Engineer: The target is a DUF4238 domain-containing protein from Micrococcus, possibly just one domain of it. Its sequence: MPKRYLKLFANQDGRLRGMRRNGPTFITSTVNAAVETDFYTVTDAHAQQLDVVETTLASWESQLFPGLEAILGGEWPPEEHTRERAALWMALQHLRTRTMRELSRNIGTTIVEQELDQASRAARVASLVRQHPEASGEEVSMLVDETFDGVAENLRDYTVSASFHAEGIDRYVHVVADEFLRRRWVLMRLQRKALITSDNPVALHRDAPVSFGVRTAVGITFPISRRLGLFLRDGPGQDQVLPGTTRAANAFNRGTIATAHSSVYWHPADDALTGVVPLQSP

The starting design is a 90-residue minibinder: MSEEDKEKLREFLLALIDSLIEDFINGDPSGDFVRLFAFFFIEKMAQLFFDDEDEELRESVRRLERARERRMARRGYRSAERLLRRLRRR

Modelled complex:
């Protein structure tokens, strides 16, 4: 996660309180938390290209962060350009998570394993029948199997890579951002209770298990800072400001904890976990 | 990657393209993220392993791009795309 964002939850010395899933609370720095929540390097055929992609994403995050700064500075309702920058920044944070990398790996594995067995076999059968009208059904089947076993093996290592996930972000980050923009934005200002953040700070709230996506979420929450929460409501309407109650902050923080991959972070002076169930073993 | 494996990959991509075009036309909106991921997969594999002289593959990718563009227009995914294009130019 970006150090600039983590600083919004830190004290003046740059320190955070944290908690790992099933772990005790600890003190850390914004620098250490940024490293801990960053993409880890995974060796693949394109390791040098991964470094270029991470530099590009960091540059975009830096150019977009002024959208959050304007909201933090009191711009409400946000101007169109502020709203777009903030939405695209949040979309980058949603996609640059270990959770999304794991999902991307599962989709890539599904494409390789299942589509090879179904649609691609049918197309290959049709092609081989045209090229070799004399071939038996058994001969065609054997040639189909040889074709796709080799392809699946060669593609599997690439599609599970961090490089593949990171390179794909620029293809679909705008779809995620536009799903945020089509929603109504509710800003919560907090006086007493504070917000926590996590290594997966964009929380998708759902009524039931459905296909993945920001589109099907009944609500989306994002902690802008320890005192400022964003709630994206489904449906059209005007952007709103609502006073943040302790009850609302606790509900917000429960969503952040439930969505966290491995760790949560908050300001060391805040009593953010009171009335909120801590991270537990599954 | 061997030339034999590249030919196998090529046939896989052509079949996947045809399936994905149909899915962009007729598929449920809840699957649009997975479709865009699959489009990126195809585009990336075509770019990494094949050159611009493969006219059949290139035309198939263009058909897929047109199907994706029509789908995204029907769904209204435009505002953040304009901002993202400006970021890419810098």

What is the site like?

Analyst: It is largely helical, with hydrophobic target residues such as I107, I111, F164 and Y172 and charged ones such as E115, R171 and D178. All structures and outcomes here come from computation, with nothing measured.

Engineer: The starting design is our first incumbent, the best so far. Binder L36 rests on target Y172 and V175, while Y77 touches target V175, D178 and E179. How does the L36S, Y77M variant stack up on binding?

Analyst: Far behind, the predictions say. No reliable pose emerges, so contacts cannot explain the loss.

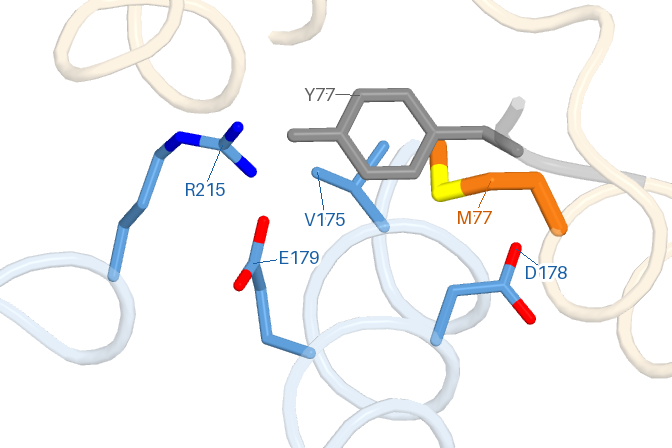
Binder mutation Y77M near target V175, D178 and E179, with the old side chain gray, the new one orange and target residues blue. Only one of the repeated predictions is pictured each time, with dashes for its possible hydrogen bonds; some don't hold up in repeat predictions, and the text doesn't count them.

Engineer: Take A15Y, Y77M and A80L. Binder A15 has no steady contact, Y77 is as before, and A80 meets target H174 and D178. Is binding increased, decreased or unchanged?

Analyst: Sharply decreased in the model, again without a trustworthy pose. Both variants share Y77M, but neither isolates it.

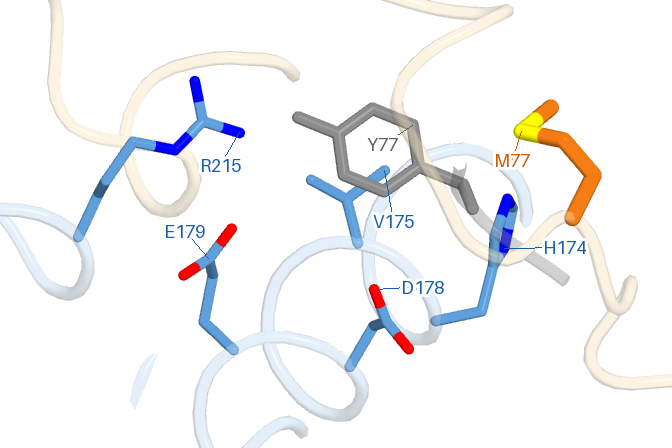
Y77M with target H174, V175, D178 and E179.

Engineer: Binder K8 grazes target E146, T147 and V151, and S19 has no steady partner. Rate K8L with S19R for affinity.

Analyst: Positive, as predicted, making this the incumbent. L8 packs against target F148, and R19 forms a salt bridge with target E115. Either the hydrophobic contact or the charge pair could be responsible.

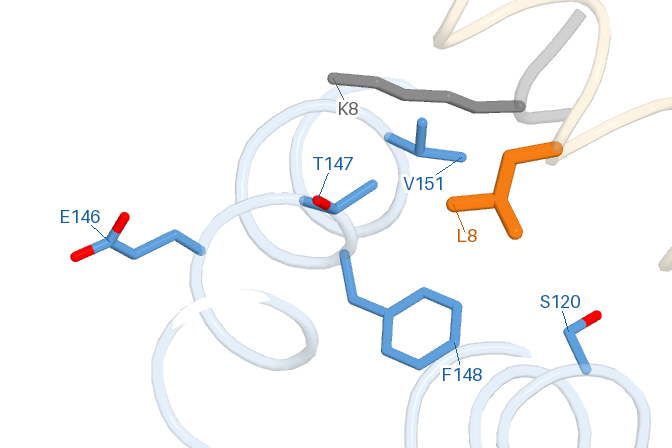
K8L with target E146, T147, F148 and V151.

Engineer: Consider F37H with Y77F. Binder F37 nestles among target S104, I107, G108, I111, F164 and Y172, and Y77 lies on target V175 and D178. Does this raise, lower or preserve binding?

Analyst: It is predicted to lower it. H37 loses target G108, I111 and F164, and F77 only brushes D178. The smaller, more polar histidine probably fills this hydrophobic pocket poorly, though both mutations shed contacts.

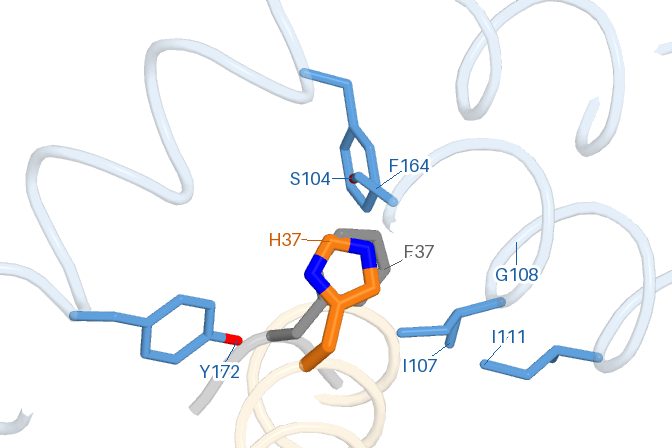
F37H with target I107, I111, F164 and Y172.

Engineer: Binder A80 touches target H174, and L83 sits against target L64, E84, R85 and L88. Is the A80W, L83K variant a weaker or stronger partner?

Analyst: Apparently neither, by prediction, so the incumbent stays. W80 adds target E84, L88 and L181, while K83 trades its packing for a salt bridge with E84. A gain and a loss may cancel.

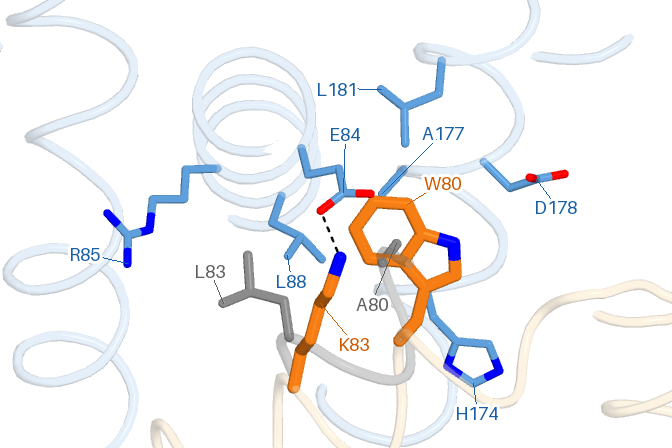
A80W and L83K with target E84, R85, L88, H174 and L181.

Engineer: Binder P29 leans on target R215, and F40 on target F164, E167, G168 and R171. Where does P29E with F40H stand against the incumbent?

Analyst: Ahead in modelled binding, and it takes over. E29 pairs with target R215. H40 keeps the ring's packing and adds hydrogen bonds to the target backbone at F164 and G168. Both plausibly suit these partly polar surroundings.

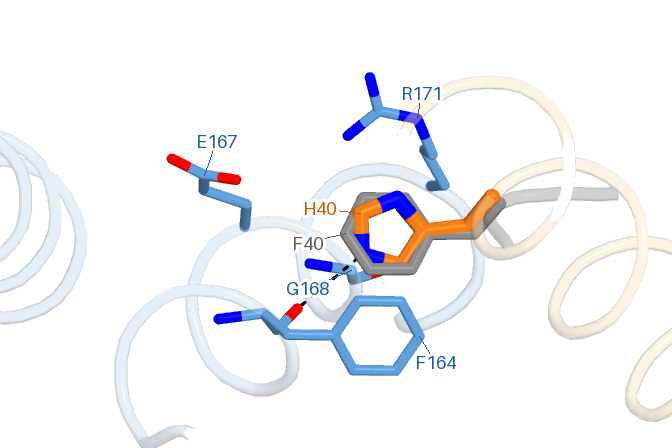
F40H with target F164, E167, G168 and R171.

Engineer: Now F37Y, Y77M and A80L. Binder F37 occupies its pocket, Y77 now touches target D178 and R182, and A80 touches target H174. Classify the effect on binding.

Analyst: Increased, as computed, and all three carry forward. Y37 keeps the pocket contacts and hydrogen-bonds to the target backbone at S104 and T159. M77 lies on target H174, V175 and D178, and L80 reaches target E84, L88 and L181. Y77M and A80L both appeared in a variant that fell far behind, so their effect seems to depend on the surrounding sequence.

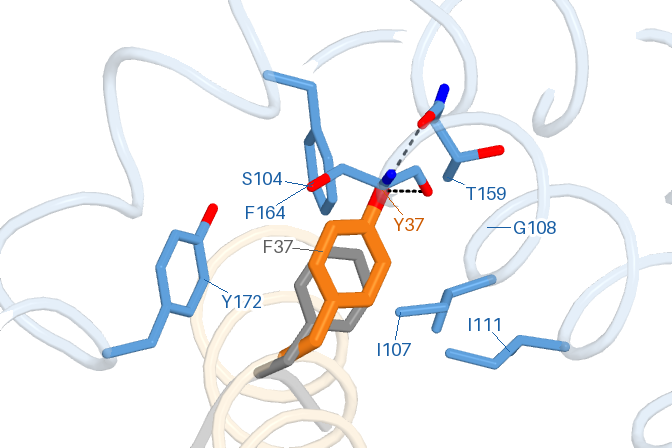
F37Y with target S104, I107, I111, T159, F164 and Y172.

Engineer: Binder A15, A38 and F49 only skim target A119, I111 and L155, respectively. Are A15Y, A38T and F49Y together positive, negative or null for affinity?

Analyst: Most likely positive, going by the model, and this becomes the incumbent. T38 settles against target I111 and Y49 against target L155, while Y15 finds no steady partner. Snugger packing may outweigh the loss of Y37's hydrogen bond to target T159.

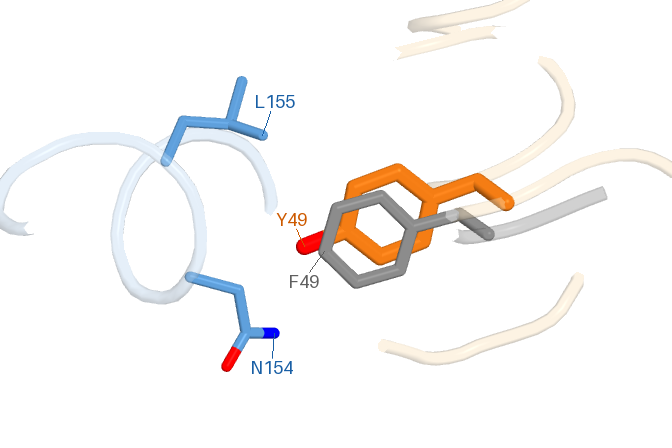
F49Y with target N154 and L155.

Engineer: Binder M45 and L48 both rest on target Y158. What do M45F and L48R do to binding?

Analyst: They lower it greatly in the prediction. Both still touch Y158, and F45 adds target L155, so the local contacts offer no clear explanation. Two larger side chains a helical turn apart might crowd each other.

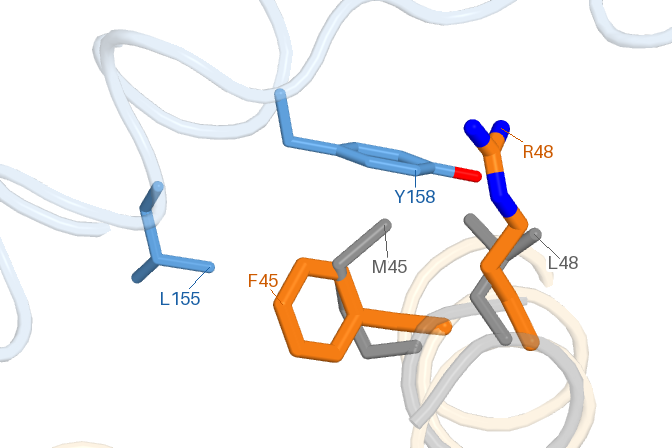
M45F and L48R with target L155 and Y158, the old binder laid onto the new pose.

Engineer: Binder E11 has no steady contact, E29 now pairs with target R182, and R68 grazes target H174. Does E11V, E29N, R68S make a weaker or stronger partner?

Analyst: Much weaker, the model suggests. N29 loses the salt bridge and merely brushes target R215 and T216, while V11 and S68 hold nothing steadily. Binder Y37 also loses its hydrogen bond to target S104. Removing an acid beside target arginines may hurt, but three charges go at once.

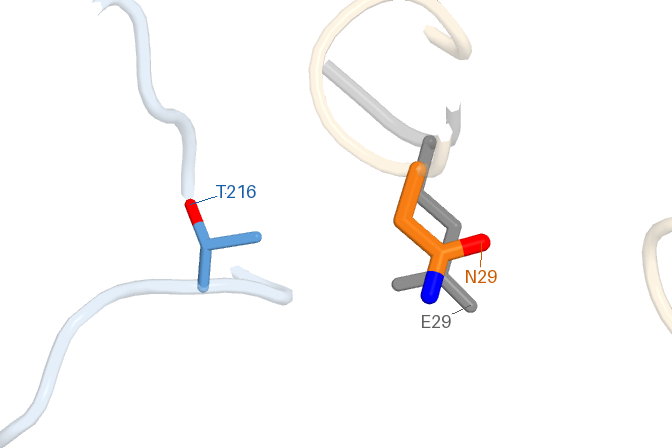
E29N with target T216, the old binder laid onto the new pose.

Engineer: Binder D5 touches target V151, L36 target Y172 and V175, and M45 target Y158. How does D5Q, L36S, M45F compare with the incumbent?

Analyst: Roughly level in predicted binding, and not kept. Q5 adds target T147 and G150, and F45 adds target L155 and T159. S36 gives up V175 but hydrogen-bonds to the backbone of target R171, perhaps in compensation.

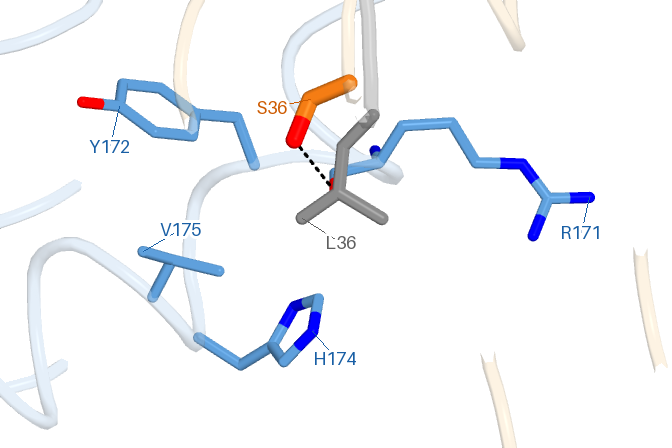
L36S with target R171, Y172, H174 and V175.

Engineer: Pair L36S with L48R, replacing the binder leucines on target Y172 and V175 and on target Y158. Is binding increased, decreased or unchanged?

Analyst: Essentially unchanged, as modelled, so the incumbent holds. S36 again bonds to the target's R171 backbone, and R48 stays on Y158. M45F and L48R are each tolerated in variants containing L36S, which suggests their combination is the trouble, though neither is tested alone.

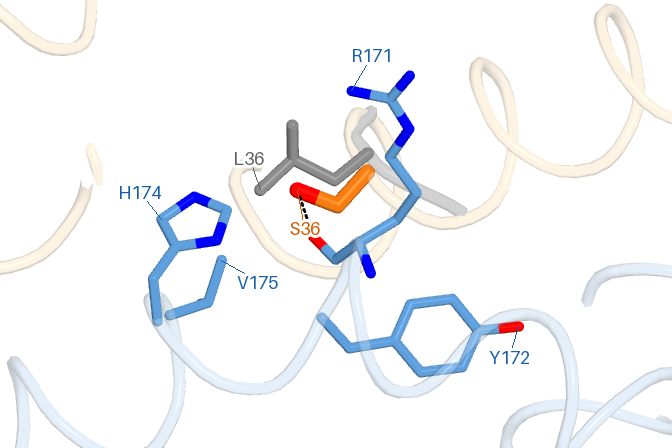
L36S in the L48R-containing variant, with target R171, Y172 and V175.

Engineer: Binder L8 now lies on target S120 and R124. Y37 hydrogen-bonds to the target backbone at S104, and H40 at F164 and G168. Rate L8N, Y37F and H40L together for affinity.

Analyst: Strongly negative, the predictions indicate. N8 gains a hydrogen bond to target R124, but F37 and L40 cannot make those side-chain bonds to the backbone, and F37 loses target I111 and Y172. The polar groups may help seat the binder's second helix, although L8N could share the blame.

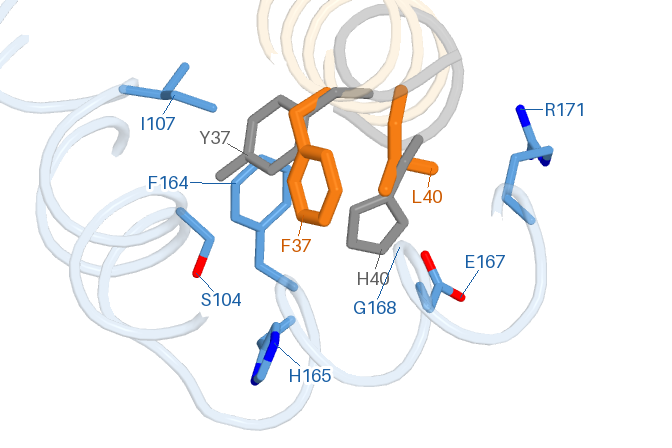
Y37F and H40L with target S104, I107, F164, E167 and G168.

Engineer: Consider D5M, L36Q and L80S. Binder D5 touches target V151, L36 target Y172 and V175, and L80 target E84, L88, H174 and L181. Is binding raised, lowered or preserved?

Analyst: Lowered, according to the model. M5 adds target G150, and Q36 swaps target V175 for R171. S80 hydrogen-bonds to target H174 and D178 but abandons leucine's packing. That lost bulk is a plausible cause, since other changes at 5 and 36 can be tolerated.

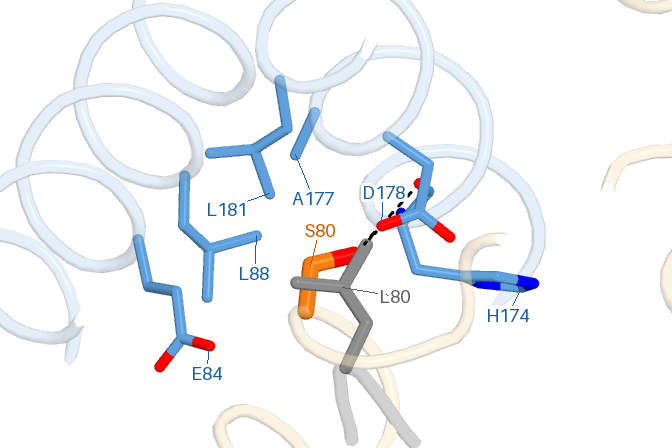
L80S with target E84, L88, H174, D178 and L181.

Engineer: Which design comes out best overall?

Analyst: The one combining K8L, A15Y, S19R, P29E, F37Y, A38T, F40H, F49Y, Y77M and A80L. It is predicted to bind far better than the start, with a confidently modelled interface. Its sequence: MSEEDKELLREFLLYLIDRLIEDFINGDESGDFVRLYTFHFIEKMAQLYFDDEDEELRESVRRLERARERRMARRGMRSLERLLRRLRRR

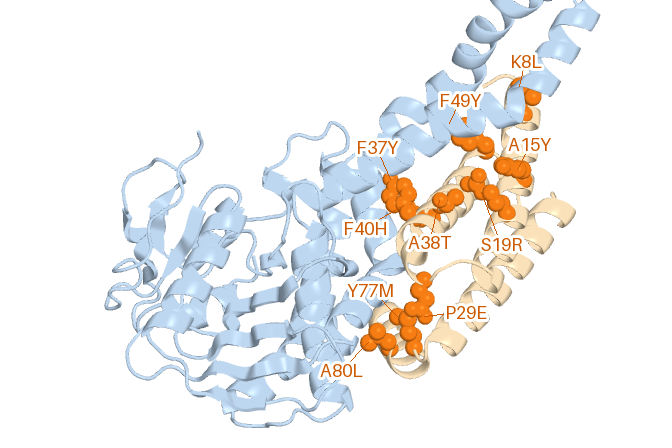
The whole final complex, with the target pale blue, the binder pale orange and side chains that differ from the start as orange spheres.

Engineer: What does this target want from a binder?

Analyst: The predictions favor a hydrophobic core with well-placed polar groups, though the mutations come in sets and individual credit is uncertain. Binder F33, Y37 and F41 cover the patch around target I107, I111, F164 and Y172. Tyrosine at 37 and histidine at 40 combine ring packing with hydrogen bonds to the target backbone.

Around that core, they favor leucine at binder position 8, arginine at 19 facing target E115, an acid at 29 near target R182 and R215, and close packing from T38 and Y49. The binder's last helix contributes M77, L80, L83 and L87, spanning target H174, L88 and W60.

They disfavor histidine at 37, removing the hydrogen-bonding groups at 37 and 40 together, serine at 80, and combining F45 with R48. Extra contacts alone do not ensure better predicted binding, and a mutation's value can shift with the sequence around it.